Reading a mixed surface: step-by-step design of a minibinder for a BolA family protein

Some binding sites are mostly greasy and some are mostly charged. This one is both at once, and that is the problem it poses. The target is a BolA family transcriptional regulator from an unclassified Leptospira, and the sequence shown may be one domain of it. The site joins helices to the edge of a sheet. Leucines want to be covered by nonpolar side chains, while nearby histidines, arginines and a glutamate lose their contact with water when a binder settles over them and need polar or charged partners in return. A good binder has to serve both needs with a few small helices.

Binding and structure are predicted here by a computer model that infers shapes from sequence; no assay has tested any of these designs.

Target sequence: MRTTRIKNLLTDNFSPSKMEIIDFTNEHRGHSGQDGSDETHIRLHIGGEVFEDLTLLESHRRIQDCLKAEFASGLHALEIHILK

Starting binder, a minibinder of 65 residues: QLLSYSEIREYILHYLGNGAPFPDSLYERIDPEVRRVARRLQEAYETEENFEEAYNEWLEVLDEQ

The predicted pose of the binder on its target:
């Protein structure tokens, strides 16, 4: 659900050539077998022509701005990996 | 009590994603060796200098095998 929204937002804004969105909320749930419905911990691998012209910091800021509503609604951690 | 490396990764990503500075109370719970890397990352984000190097170093330290 959150991963689907993120996928659509990033596709619309960046037209990435490569993208993988991984929910790793369960890797941090040693104390709870939560259902993962919140998808609060996301690892993003993304690549595309748009990122070739950006510094890493610019890429982070653009992606974080694009997903600001998700951070406001429960996205706790976003780990970004820019693919070549 | 000190945070696990998994917890450190989580909290650092949280503050970066929200554009917030890392609080002093967080630093006190981070392993001293990792604390330098976290502080460098915060400084790089704030000054907009050396972010790539700082971010990659942070990932490498916290992704230990």
């Amino acid at each position: 659900m959150r991963t689907t929204r993120i996928k659509n937002l990033l596709t619309d804004n960046f037209s990435p050539s490569k993208m993988e969105i991984i929910d790793f909320t369960n890797e941090h749930r040693g104390h709870s077998g939560q259902d993962g419905s919140d998808e609060t911990h996301i690892r993003l691998h993304i690549g595309g022509e748009v990122f070739e012209d950006l510094t890493l910091l610019e890429s982070h800021r653009r992606i974080q701005d694009c997903l600001k509503a998700e951070f406001a609604s429960g996205l706790h951690a976003l780990e970004i990996h820019i693919l070549k | 009590q000190l945070l696990s490396y998994s917890e450190i990764r989580e909290y650092i990503l949280h503050y970066l994603g929200n554009g917030a500075p890392f609080p002093d109370s967080l630093y006190e719970r981070i392993d001293p060796e990792v604390r330098r890397v976290a502080r460098r990352l915060q400084e790089a984000y704030e000054t907009e200098e050396n972010f790539e190097e700082a971010y990659n170093e942070w990932l490498e330290v916290l992704d230990e095998q």

On the target, the helices contribute L56, L57, H60, R61 and Q64, with F71 further along. The strands contribute H41, R43, A77, L78 and E79, and H76 sits in a loop beside them. In the starting model, two parts of the binder do most of the work. Its first helix carries R9, E10, L13 and H14 against the strand side. Its last helix carries F51, E52, Y55 and L59, mainly against the target's leucine-bearing helix. Between them, the binder's Y45 and E48 reach L57 and R61, with E48 forming a salt bridge to R61.

Each step below changes one or two binder residues in the best design so far, called the template. A mutation is carried forward only if the new design scores above that template.

Step 1. The first mutation was I30M, in a loop of the binder. It was favored by the calculation, and M30 became part of the template. Neither the old isoleucine nor the new methionine makes a steady contact with the target, so the interface does not explain the gain. Both side chains are nonpolar, and methionine is the more flexible of the two. Any benefit may come from within the binder itself, but the contacts cannot confirm that.

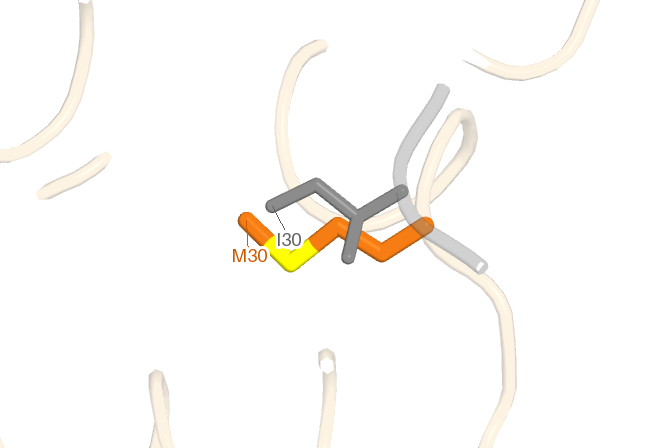
Close-up of I30M, with the old side chain in gray and the new one in orange; target residues would be blue, but none is close enough to be drawn. Each close-up shows one of several predicted models, with close polar atoms joined by dashes; some don't hold up in repeat predictions, and the text doesn't count them.

Step 2. Two mutations were made together: E10L on the first helix and F51W on the last. The pair scored far below the template and was dropped. Before the change, the binder's E10 formed hydrogen bonds with the target's H41 and H76 and lay against both, while F51 covered L56, L57 and H60. Afterwards the model could no longer place the binder with confidence. Leucine cannot hydrogen bond through its side chain, which plausibly hurts beside two histidines, and tryptophan is bulkier than phenylalanine. Because the two changes came together, the blame cannot be divided.

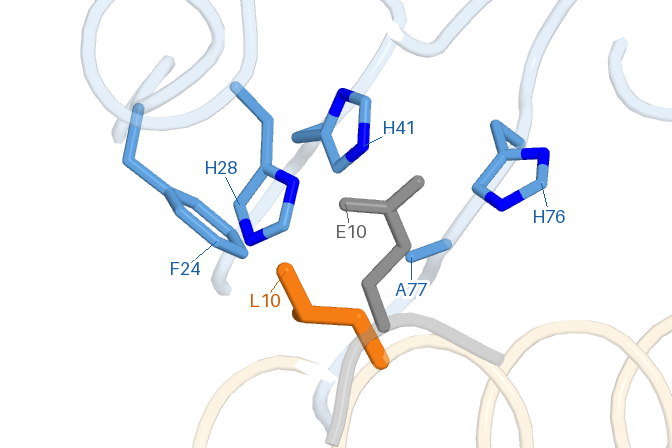
Close-up of E10L, made together with F51W, near the target's H41 and H76, with F24, H28 and A77 also drawn.

Step 3. R9N replaced a charged residue on the first helix with a neutral one. The calculation strongly disfavored it, and R9 stayed. In the template, R9 forms a salt bridge with the target's E79. Asparagine is polar but carries no charge, so it cannot replace that pairing, and no dependable placement was predicted for the variant. A likely reading is that E79 needs a positive partner. R9 also has the target's R43 for a neighbor, a like charge that might have made arginine look dispensable here.

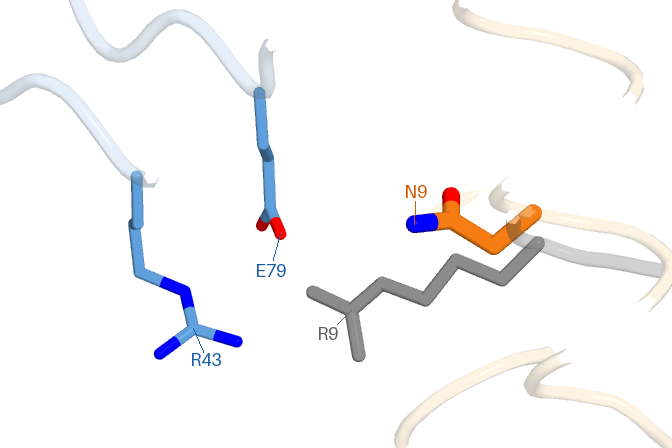
Close-up of R9N, with the variant laid onto the earlier design's pose, near the target's R43 and E79.

Step 4. Next came F51I, a swap of one nonpolar side chain for another on the last helix. It landed far below the template and was not kept. F51 lies over the target's L56, L57 and H60, and with isoleucine in its place the predicted complex lost its definition. Isoleucine is greasy enough for the two leucines, but it is smaller and has no aromatic ring. The inference is that a nonpolar character alone is not enough at this position, and that the size or the ring of phenylalanine matters too.

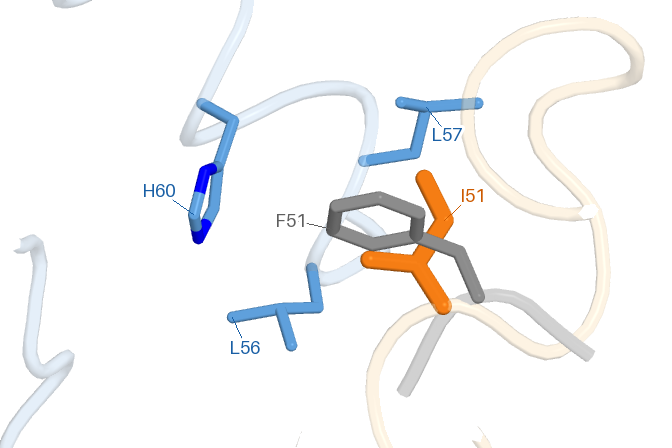
Close-up of F51I, with the variant laid onto the earlier design's pose, near the target's L56, L57 and H60.

Step 5. S6L put a larger, greasy residue near the start of the first helix. The calculation rated it about level with the template, so S6 was retained. The serine had formed a hydrogen bond with the target's H28, and the leucine only grazes that histidine. Losing a hydrogen bond with so little consequence suggests that this one adds little to the predicted binding, perhaps because the position lies toward the margin of the interface.

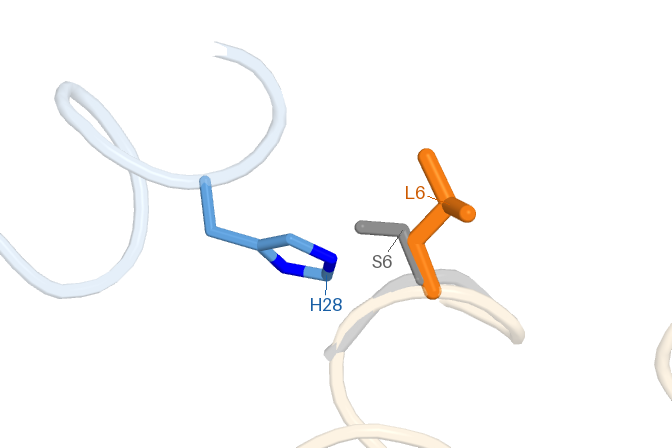
Close-up of S6L near the target's H28.

Step 6. L16A trimmed a leucine on the first helix down to a single methyl group. The result was strongly disfavored, and the template stood. This is not what the interface would suggest, since L16 makes only a marginal contact with the target's Q64, yet without it the model had no firm placement for the binder. The contacts do not account for so large a drop. One possibility is that L16 helps hold the binder's own helices together, a job that alanine would be too small to do.

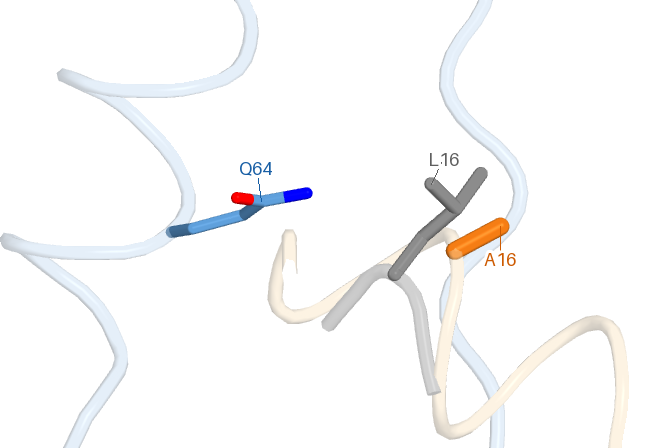
Close-up of L16A near the target's Q64.

Step 7. L13T exchanged a leucine in the middle of the first helix for threonine. It scored far below the template and was set aside. L13 nestles against the target's A77, L78 and E79, at the strand side of the site. Threonine is smaller and brings a hydroxyl group to a place where leucine had offered only nonpolar surface, and the predicted pose became unreliable. The simplest inference is that A77 and L78 need a greasier cover than threonine provides.

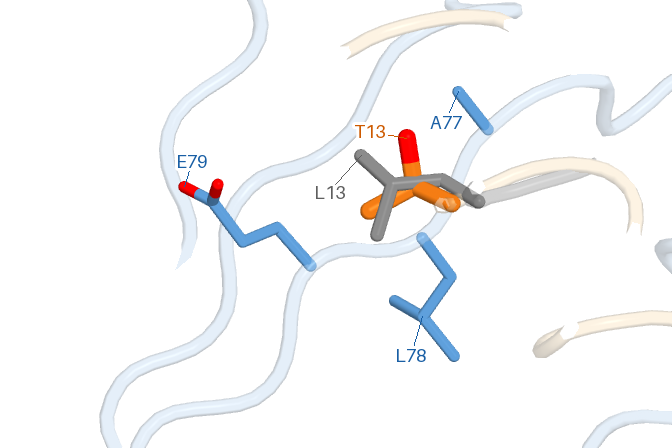
Close-up of L13T near the target's A77, L78 and E79.

Step 8. The loop position from the first step was changed again, this time by M30L. The calculation disfavored it, by a clear but not drastic margin, and M30 remained. As before, neither side chain makes a steady contact with the target. Leucine is nonpolar too, and close to methionine in size, so general greasiness does not explain the preference. The interface offers no reason, and the result is best taken as a prediction about this loop, not about the target.

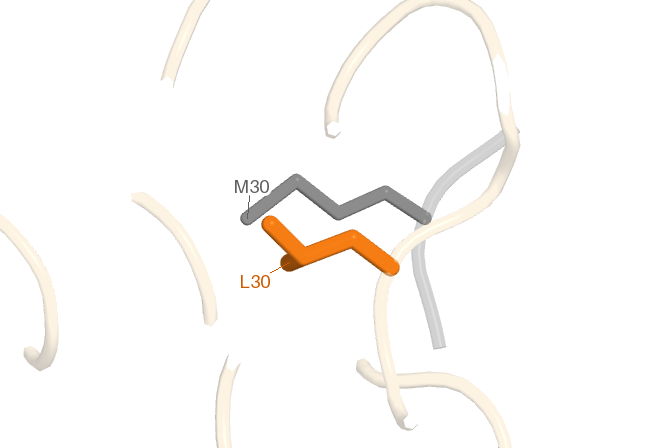
Close-up of M30L in the binder's loop, where no target residue is close enough to be drawn.

Step 9. F51N placed a polar side chain where the template has phenylalanine. It was heavily disfavored, and F51 stayed. The contacts at stake were again those with the target's L56, L57 and H60, and again the model found no trustworthy arrangement. Asparagine is small and polar, so it has little to offer two leucines. Isoleucine had kept the greasiness and lost the ring; asparagine loses both. Neither was an acceptable stand-in for phenylalanine.

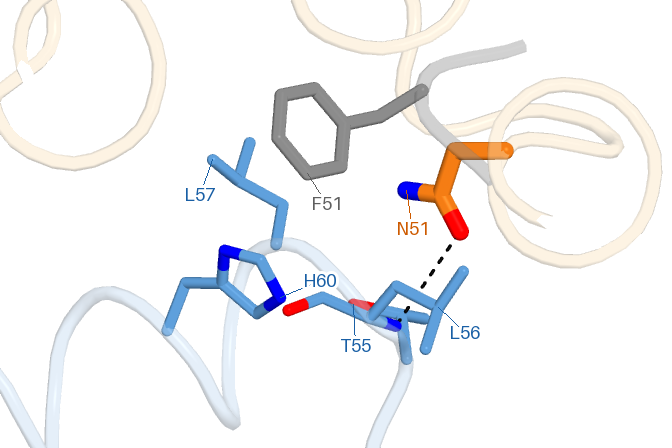
Close-up of F51N near the target's L56, L57 and H60, with T55 also drawn.

Step 10. E10S shortened a charged side chain on the first helix to a small polar one. It scored above the template, and S10 was carried forward. Glutamate had both hydrogen bonded with the target's H41 and H76 and lain against them. Serine gives up the broader contact but keeps hydrogen bonds to both histidines. A reasonable inference is that polarity is what counts here, and that a small neutral group can supply it without the cost of burying a full charge.

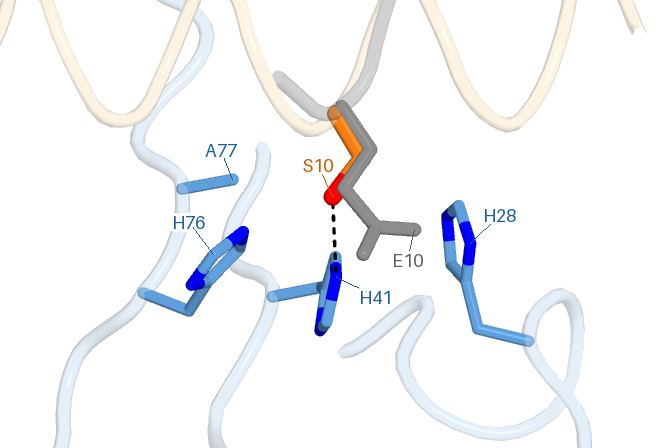
Close-up of E10S near the target's H41 and H76, with H28 and A77 also drawn.

Step 11. Two mutations arrived together: L13I on the first helix and E52K on the last. The double mutant fell far below the template and was rejected. L13 had covered the target's A77, L78 and E79, and E52 had rested against L56; with both changed, the model lost confidence in the complex. Isoleucine is as greasy as leucine but differently shaped, and lysine reverses the charge of glutamate. Either change could be harmful, and this pair cannot show which one was.

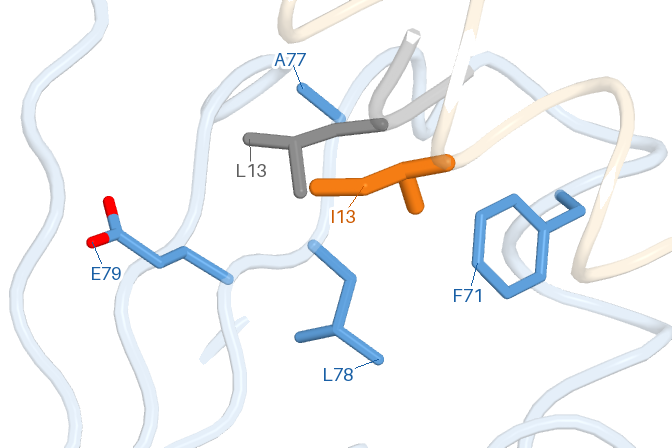
Close-up of L13I, made together with E52K, near the target's A77, L78 and E79, with F71 also drawn.

Step 12. Y55M replaced a tyrosine on the last helix with a flexible, nonpolar residue. The calculation strongly disfavored it, so Y55 was kept. The tyrosine touches the target's L56 and H60, and its side chain also hydrogen bonds to the backbone of I80. Methionine still reaches L56, but the contact with H60 and the hydrogen bond are gone. Methionine has no hydroxyl group and no ring, so it can plausibly meet only the greasy part of what this spot asks for.

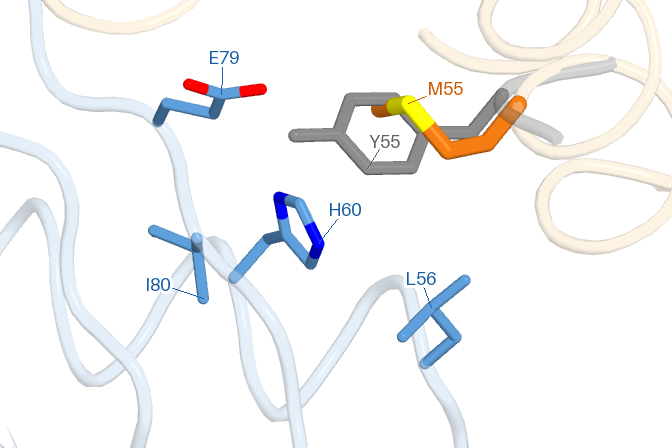
Close-up of Y55M near the target's L56, H60 and I80, with E79 also drawn.

Step 13. G17N gave a side chain to a glycine at the end of the first helix. The design scored above its template, and N17 was adopted. Glycine had barely met the target's Q64 and F71. Asparagine hydrogen bonds to Q64 and to the backbone of L78, and it also lies against F71 and L78. There was a price elsewhere, as the binder's Y45 lost its hydrogen bonds to R61 and Q64. The new contacts seem to outweigh that loss, which fits a polar side chain meeting polar groups that had lacked a partner.

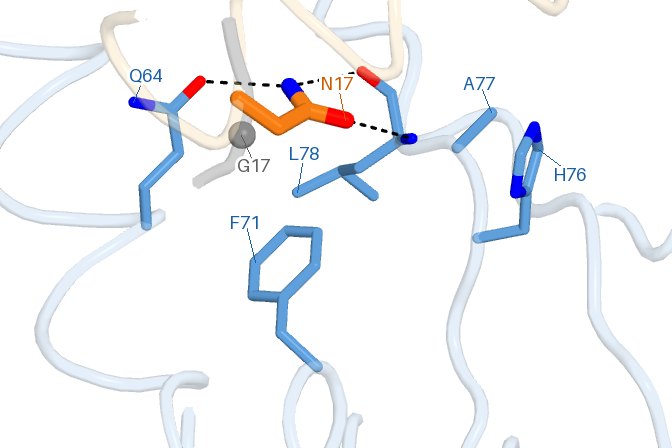
Close-up of G17N near the target's Q64, F71 and L78, with H76 and A77 also drawn.

Step 14. N17M and F51Y were tried as a pair, one on each of the two main contact helices. Together they scored far below the template, which was left unchanged. M17 gained nonpolar contact with the target, touching Q64, F71, L78 and I80, but gave up both of asparagine's hydrogen bonds. Y51 held on to L56, L57 and H60 and even added a hydrogen bond to H60. The lost hydrogen bonds at position 17 are a plausible cause, but the extra hydroxyl at position 51 cannot be cleared, since neither change was tested alone.

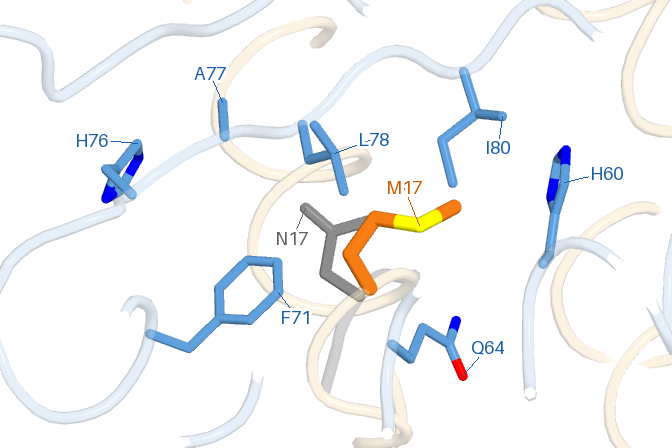
Close-up of N17M, made together with F51Y, near the target's Q64, F71, L78 and I80, with H60, H76 and A77 also drawn.

Step 15. Another pair followed: A20L in a loop and E64R near the end of the last helix. The combination was favored by the calculation, and both mutations entered the template. None of the four side chains, old or new, makes a steady contact with the target, so the interface is silent about the cause. The first change adds nonpolar bulk and the second turns a negative charge into a positive one. Which of them helped, or whether both did, remains open.

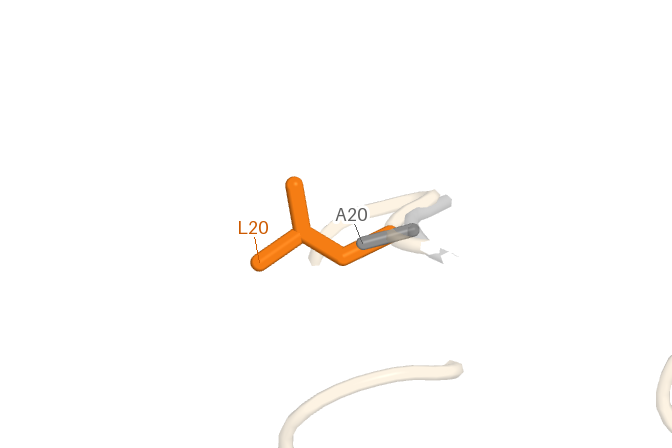
Close-up of A20L, made together with E64R, where no target residue is close enough to be drawn.

Step 16. L13Y put a large aromatic residue at the central position of the first helix. It came out far below the template, and L13 was retained. Tyrosine still touches the target's A77, L78 and E79, so the direct contacts look intact. The differences lie nearby: N17 lost its hydrogen bond to Q64, and L59 moved from E79 to H81. Tyrosine's greater bulk may have disturbed the surrounding fit, though such modest shifts may not explain the whole drop.

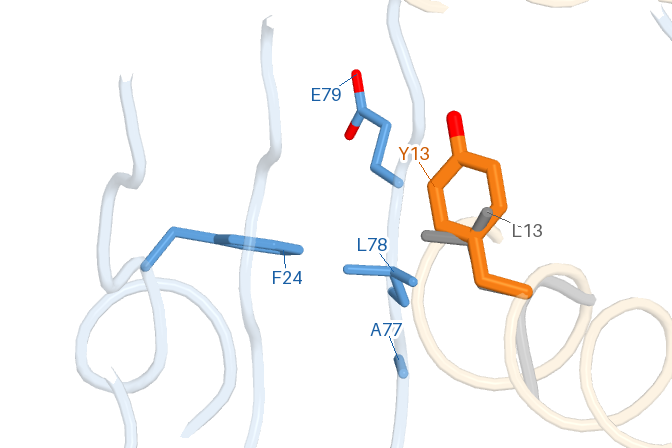
Close-up of L13Y near the target's A77, L78 and E79, with F24 also drawn.

Step 17. E52Q removed the charge from a glutamate on the last helix while nearly preserving its size. The outcome was about even with the template, and E52 was kept. Both the old and the new side chain rest against the target's L56, and neither forms a salt bridge or hydrogen bond with the target. It seems that the negative charge of E52 contributes little to the predicted binding.

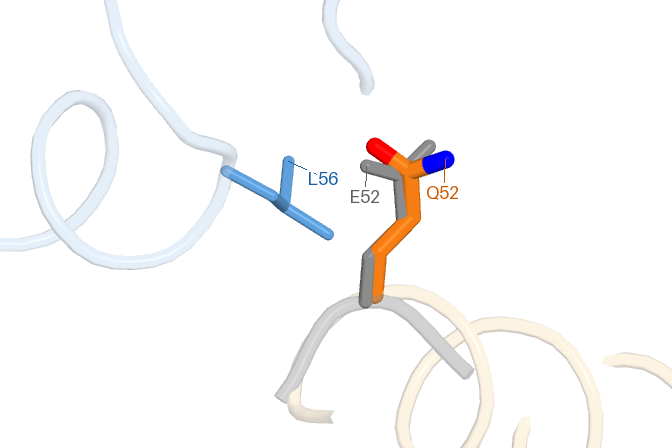
Close-up of E52Q near the target's L56.

The best design is therefore the template that emerged from step 15. It differs from the starting binder by I30M, E10S, G17N, A20L and E64R, and the calculation places it far above that starting point, with a confidently predicted interface.

Final binder: QLLSYSEIRSYILHYLNNGLPFPDSLYERMDPEVRRVARRLQEAYETEENFEEAYNEWLEVLDRQ

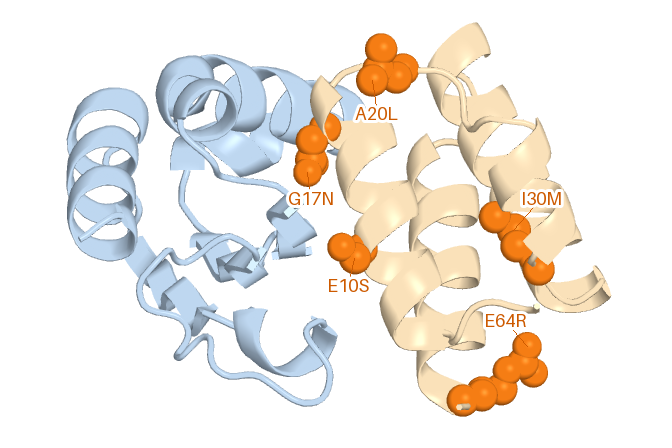
The whole final complex, with the target in pale blue, the binder in pale orange, and the side chains that differ from the start shown as orange spheres.

What does this target want from a binder? The predictions favor a greasy core with polar contacts placed around it. On the last helix, position 51 should be phenylalanine, to cover the target's L56, L57 and H60. Isoleucine and asparagine each failed there alone, while tryptophan and tyrosine failed only alongside other changes, so the case against those two is weaker. Position 55 favors tyrosine, which combines contact with L56 and H60 with a hydrogen bond to the backbone of I80; methionine kept only part of that.

On the first helix, position 13 favors leucine against A77 and L78. Threonine and tyrosine each did badly there alone, and isoleucine remains uncertain because it came with E52K. Position 9 favors a positive charge to pair with E79, and neutral asparagine was a poor substitute. Position 10 favors a small polar residue near H41 and H76; leucine is doubtful there, though it was tried only with F51W. Position 17 favors asparagine over glycine, for its hydrogen bonds to Q64 and the backbone of L78. Methionine looked unpromising there, but only in combination with F51Y.

Other positions are more forgiving or harder to read. Positions 6 and 52 each accepted a change with little effect, although lysine at 52 is unresolved. Positions 16 and 30 mattered without contacts that explain why, and the gain from A20L with E64R cannot be divided between them. The binder's H14, Y45, E48 and L59 also meet the target but were never varied, so their importance is untested. What the predictions advise against is trading the key aromatic and leucine side chains for merely similar ones, or leaving E79 without its positive partner.